Target, a bacterial asparaginase: MVEVRAEITANVWQVPAEVGKVVAAGDELVILESMKMEIPVIAPTGGTVAQVEVAPDDQVHEGDLIAVIDEG

Starting design, a minibinder of 77 residues: SHLRFKGVPGEFVPVLREIAEDLSRRFGVTVAAEMRDGNLVVTFRFKDGRTQTARLKEPSEAQLRFIHRRVTRLARD

The two are predicted to dock like this:
Amino acid sequence: MVEVRAEITANVWQVPAEVGKVVAAGDELVILESMKMEIPVIAPTGGTVAQVEVAPDDQVHEGDLIAVIDEG
Amino acid sequence: SHLRFKGVPGEFVPVLREIAEDLSRRFGVTVAAEMRDGNLVVTFRFKDGRTQTARLKEPSEAQLRFIHRRVTRLARD
């Protein structure tokens, strides 16, 4: 299991990640917004999305869990 | 410093060059910037292989200074 955490404080703009979705390294899991900039949160590895902890319009802080990937 | 710009508005080239030189000199971070789908897309590549991307629909110097500060902090950690 690989945890993906926020590296900045930001608002959640979009959440393309879904539990059960297969992703590759580099796929966008969540798109954050800060200072009117879009900041994609990228899958660090391939696998199946096991958890998604955020929804659009949420605010996240540095260190908050965003998603979990099951590498298999 | 390896700096790649593609279609970047000229008004932002000097500040992006300054940021790229600073990050390259201090941390070995490389910077690429391009206009894509109406956004200024700035990508930072760290020595350890991590990348950070920001997409700016209405780019401004304030946004670039903000991301410079954040990438600097990330590079130190």

The site centres on a target strand running from Met37 to Pro40 and the loop that leads into it through Met35. The methionines and the proline offer nonpolar surface, while Glu7, Glu28, Glu38 and Glu62 supply negative charge. The binder meets this site with Thr53, Arg55 and Leu56 on strand 4, and with Gln63, Phe66, Arg73 and Leu74 on helix 2. All structures and outcomes here are computed predictions, untested by experiment. Each variant is built on the running best and compared with it, beginning with the starting design.

Leu56Val, on binder strand 4, is inferior by the score. Leu56 rests against the target's Met37, and valine is a carbon shorter, so it may fail to reach the methionine. That remains a guess, since the variant cannot be placed reliably on the target. Leucine stays.

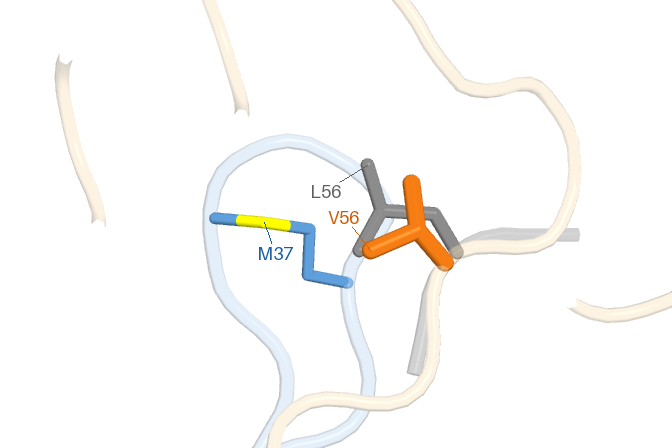
Leu56Val beside target Met37, with the old side chain in gray, the new one in orange and the target residue in blue. These views use one predicted model apiece and draw its polar contacts as dashes; the text follows the consensus of the predictions, so the two can differ.

Asp77Gln, at the binder's C-terminus, is about level by the score. The aspartate has no consistent partner on the target, whereas glutamine forms a hydrogen bond to Glu62. A bond from a presumably mobile chain end may be worth little more than the bonds to water it replaces. The mutation is not kept.

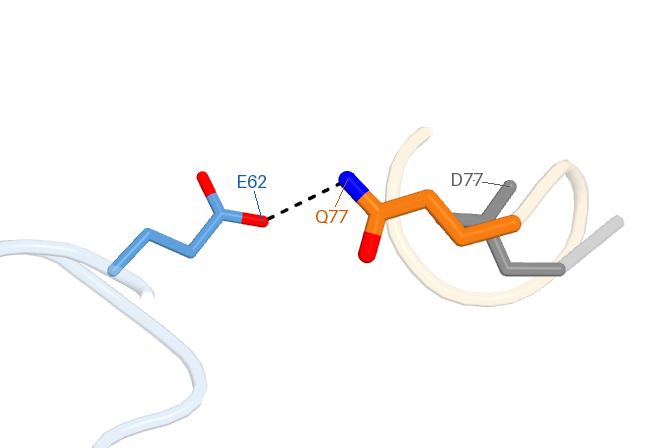
Asp77Gln with target Glu62.

Arg70Leu, on helix 2, is superior by the score and becomes the running best. Arginine only grazes the target's Glu62, while leucine settles against its Ile8, suggesting that this position is better used for nonpolar contact. Elsewhere, binder Lys57 gains a salt bridge to target Glu38, and binder Asp77 comes near the like-charged Glu7 of the target.

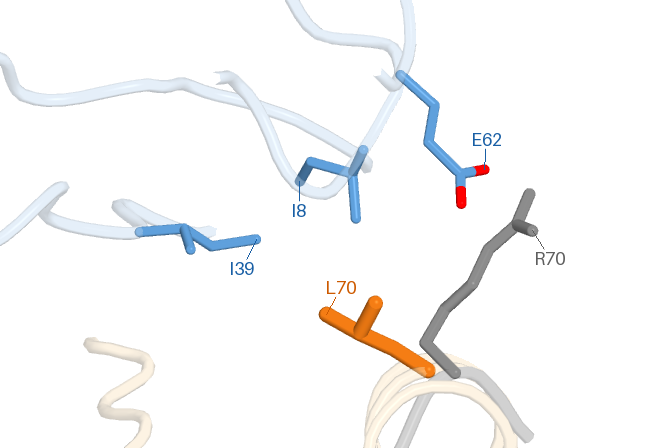
Arg70Leu with target Ile8, Ile39 and Glu62.

Arg55His, on strand 4, is far inferior by the score and is dropped. Arg55 forms salt bridges with the target's Glu28 and Glu38, shares a backbone hydrogen bond with Glu38 and lies against Pro40. With histidine, no dependable binding geometry is predicted. A short, mostly neutral ring is probably unable to serve these acidic partners.

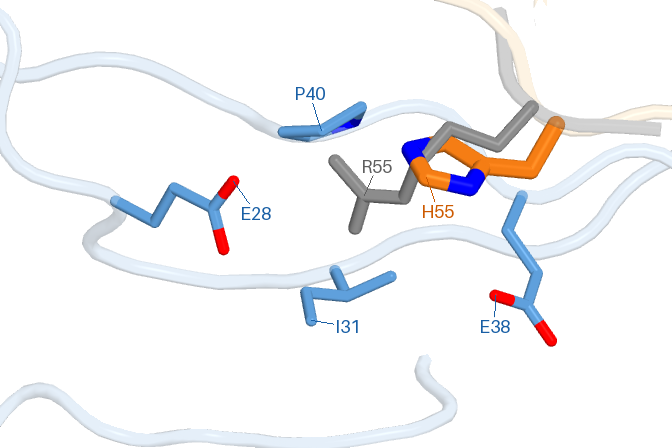
Arg55His with target Glu28, Ile31, Glu38 and Pro40.

Gln63Leu, on helix 2, gives a variant that is far inferior by the score. Glutamine hydrogen-bonds to the backbone of target Met35 while touching Met37. Leucine is similar in size but has no polar group for that bond, which may be why the modelled complex becomes uncertain. Gln63 is retained.

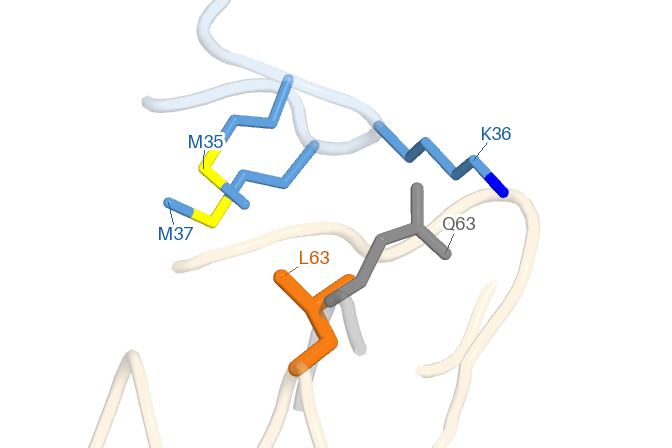
Gln63Leu with target Met35, Lys36 and Met37.

Phe66Met, a turn further along the helix, is far inferior by the score. The phenyl ring lies against the target's Met35 and Met37, and methionines generally pair well with aromatic faces. The variant has no trustworthy placement to inspect, but a narrow, flexible chain plausibly covers this patch less well. The ring stays.

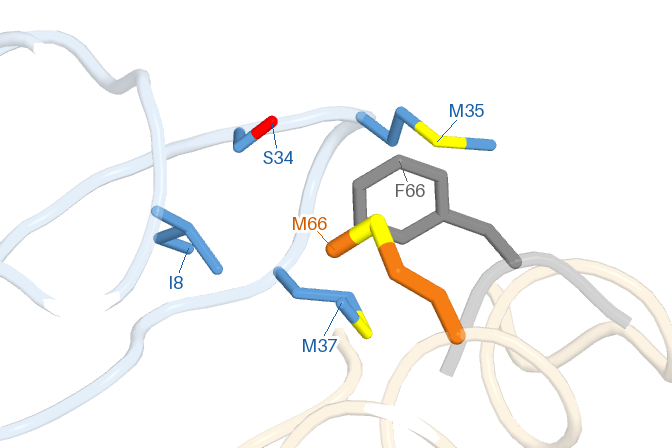
Phe66Met with target Ile8, Ser34, Met35 and Met37.

Lys57Val, in the loop after strand 4, is inferior by the score and is set aside. Lysine's salt bridge to target Glu38 gives way to glancing contact with Lys36 and Glu38. Binder Arg55 now also leans on Glu38, which apparently does not make up for the lost charge pair.

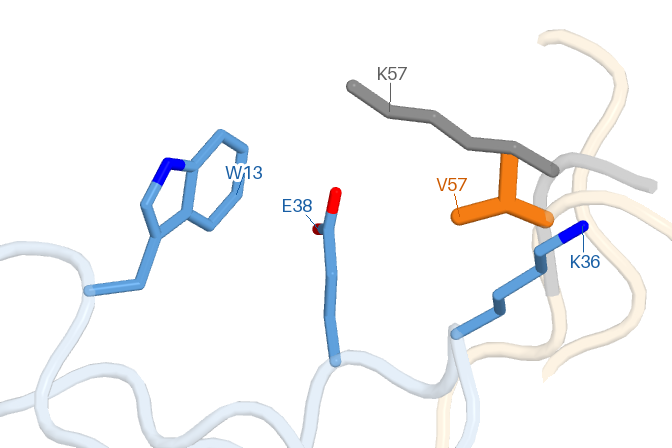
Lys57Val with target Trp13, Lys36 and Glu38.

Leu70Phe, on helix 2, is superior by the score. Leucine reaches the target's Ile8, and phenylalanine keeps that contact while extending to Glu7. The larger ring likely covers more of this target loop. Phe70 is carried forward.

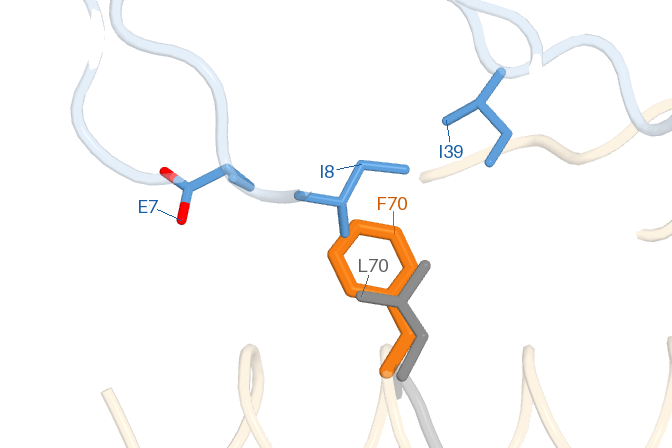
Leu70Phe with target Glu7, Ile8 and Ile39.

Thr53Ile, on strand 4, proves superior by the score and joins Phe70 in the running best. Both side chains sit against target Pro40, so the contacts alone do not explain the gain. Isoleucine keeps the beta branching that suits a strand, and may offer the proline ring a fuller nonpolar surface.

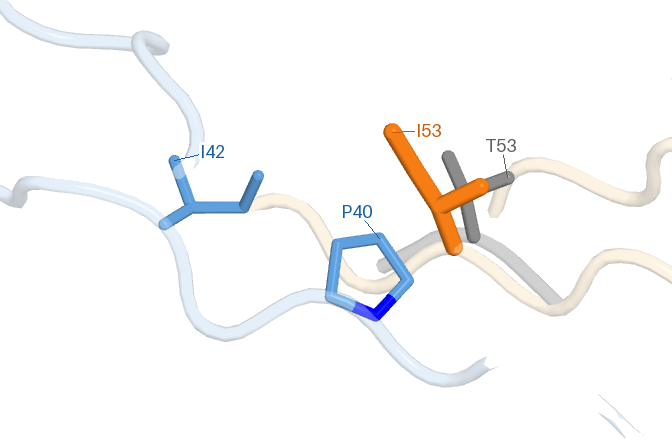
Thr53Ile with target Pro40 and Ile42.

Arg55His, now made alongside Ile53 and Phe70, is again far inferior by the score. Arginine still engages the target's Glu28, Glu38 and Pro40, and the histidine variant again lacks a reliable docked arrangement. The gains at other positions do not seem to reduce the need for Arg55, which stays.

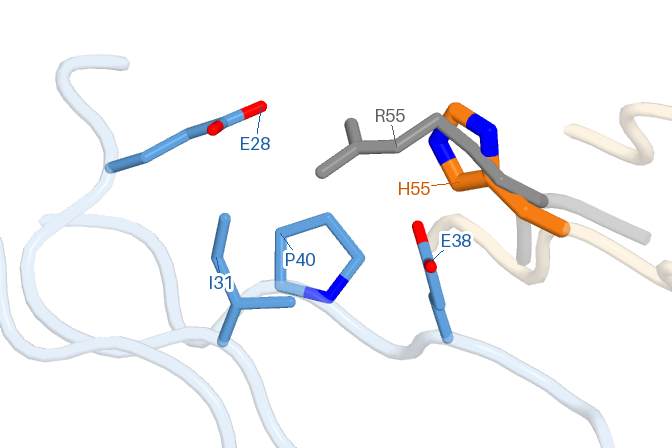
Arg55His with target Glu28, Ile31, Glu38 and Pro40.

Phe70Lys, on helix 2, is inferior by the score and is not adopted. Lysine still touches target Ile8 but loses the contact with Glu7, and it forms no salt bridge despite the nearby glutamates. Positive charge appears less useful here than a broad nonpolar face.

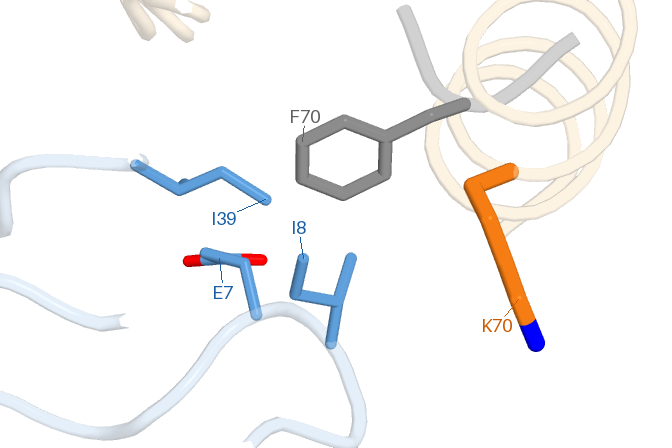
Phe70Lys with target Glu7, Ile8 and Ile39.

Phe70Met comes out inferior by the score as well. Methionine holds on to target Ile8 and gives up Glu7, the same pattern seen with leucine and lysine. Being nonpolar therefore seems only part of the requirement, with the ring's size and shape supplying the rest. Phe70 remains.

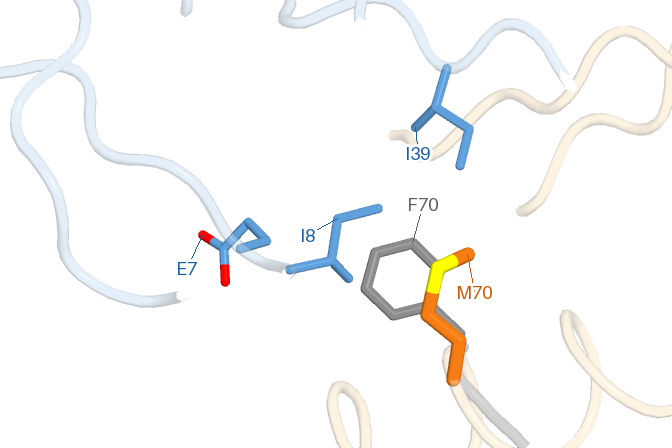
Phe70Met with target Glu7, Ile8 and Ile39.

Arg55Lys, on strand 4, is far inferior by the score. Lysine preserves the salt bridge to target Glu28 and the backbone bond to Glu38. However, it merely rests against Glu38 without pairing charges, and the Pro40 contact disappears. Arginine's longer reach and wide, flat guanidinium group probably matter as well as its charge, and the running best is unchanged.

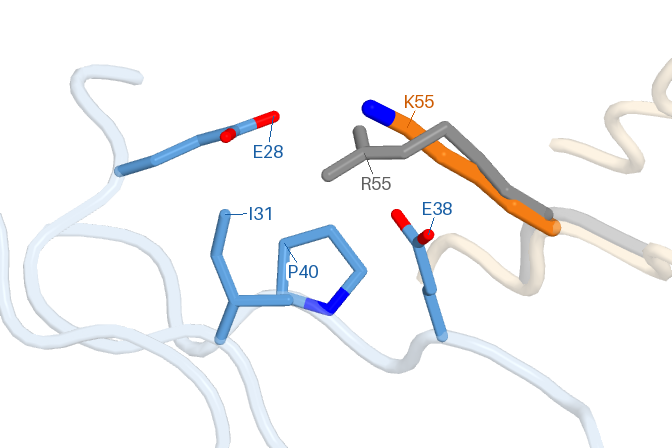
Arg55Lys with target Glu28, Ile31, Glu38 and Pro40.

Arg55Tyr is also far inferior by the score and is discarded. Tyrosine maintains the backbone bond and lies against the target's Glu38 and Pro40, and binder Gln52 adds a hydrogen bond to the Pro40 backbone. The salt bridges from position 55 are gone, though, and these other contacts appear to be a poor substitute.

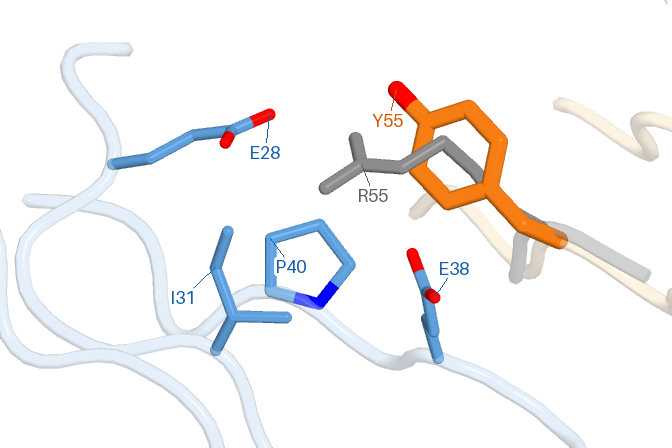
Arg55Tyr with target Glu28, Ile31, Glu38 and Pro40.

Phe66Ile, on helix 2, leaves the design far inferior by the score. In the running best, Phe66 spans the target's Ile8, Met35 and Met37, whereas isoleucine reaches only Met35. Binder Phe70 also loses target Glu7, although binder Gln63 gains a hydrogen bond to the backbone of target Lys36. Together with the methionine result, this points to a need for a broad ring, and Phe66 is kept.

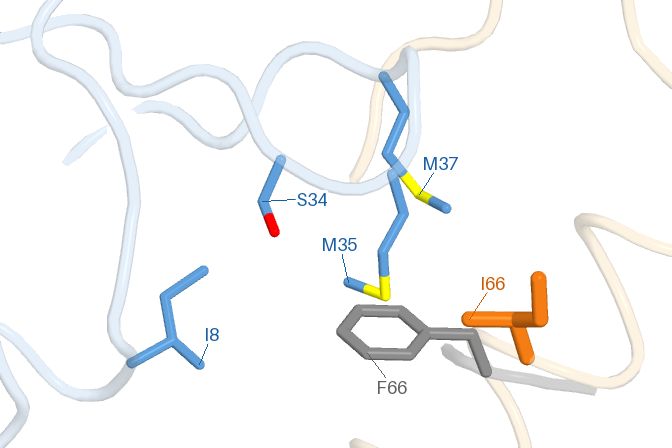
Phe66Ile with target Ile8, Ser34, Met35 and Met37.

Ile67Leu, on helix 2, is superior by the score and is carried forward with Ile53 and Phe70. Either residue touches target Met37, so no new contact accounts for the difference. Leucine generally suits a helix better than isoleucine does, and its shape may also fit the methionine more closely.

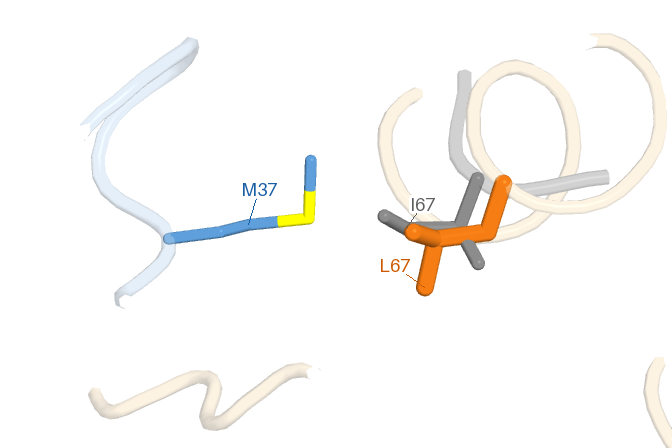
Ile67Leu with target Met37.

Asn39Arg, on binder strand 3, leaves the score essentially unchanged. Asparagine makes no lasting contact with the target, and arginine adds a salt bridge to Glu38. That glutamate is already paired with binder Arg55, which may limit the value of more positive charge. Asn39 stays.

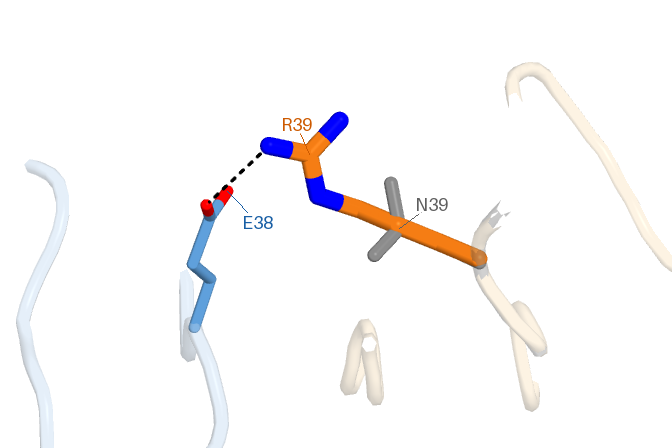
Asn39Arg with target Glu38.

Leu56Arg, on strand 4, is far inferior by the score. Like leucine, arginine touches target Met37, and it also lies along Lys36 and hydrogen-bonds to that residue's backbone. Other contacts change, however: binder Arg55 shifts its packing from target Pro40 to Glu38, and binder Phe66 loses target Met37. A long, charged side chain seems to disturb the nonpolar cluster around this methionine, so Leu56 is retained.

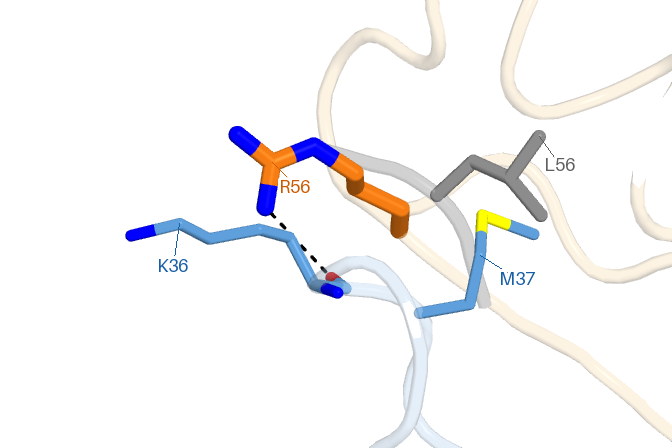
Leu56Arg with target Lys36 and Met37.

The overall best is Thr53Ile + Ile67Leu + Arg70Phe, with position 70 reached by way of leucine. It is far superior to the starting design by the score, and its interface is predicted with confidence.

Final sequence: SHLRFKGVPGEFVPVLREIAEDLSRRFGVTVAAEMRDGNLVVTFRFKDGRTQIARLKEPSEAQLRFLHRFVTRLARD

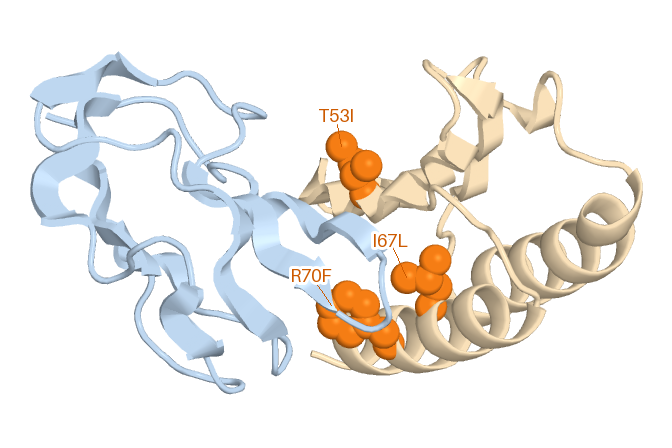
The whole final complex, with the target in pale blue, the binder in pale orange and the side chains that differ from the start as orange spheres.

Against this target, the predictions favor a binder that pairs a strand with the backbone of Glu38 and surrounds Met37 with nonpolar side chains. On the binder's strand, that means arginine at 55 for the target's Glu28, Glu38 and Pro40, flanked by isoleucine at 53 for Pro40 and leucine at 56 for Met37. Lysine is preferred to valine at the adjoining position 57. On the helix, they favor glutamine at 63 for the backbone of target Met35, leucine at 67 for Met37, and phenylalanines at 66 and 70, which between them cover the methionines, Ile8 and Glu7. Binder Arg73 and Leu74 also contact the target but are never varied, so their importance is untested.

The mutations to avoid most, for predicted binding, are histidine, lysine or tyrosine in place of Arg55, leucine in place of Gln63, removal of the ring at 66, and arginine at 56. Shortening Leu56 or giving up the ring at 70 costs less but is still unfavorable. Extra polar contacts from binder positions 39 and 77 make little difference, and the computed gains come from changes to nonpolar side chains at positions already facing the target.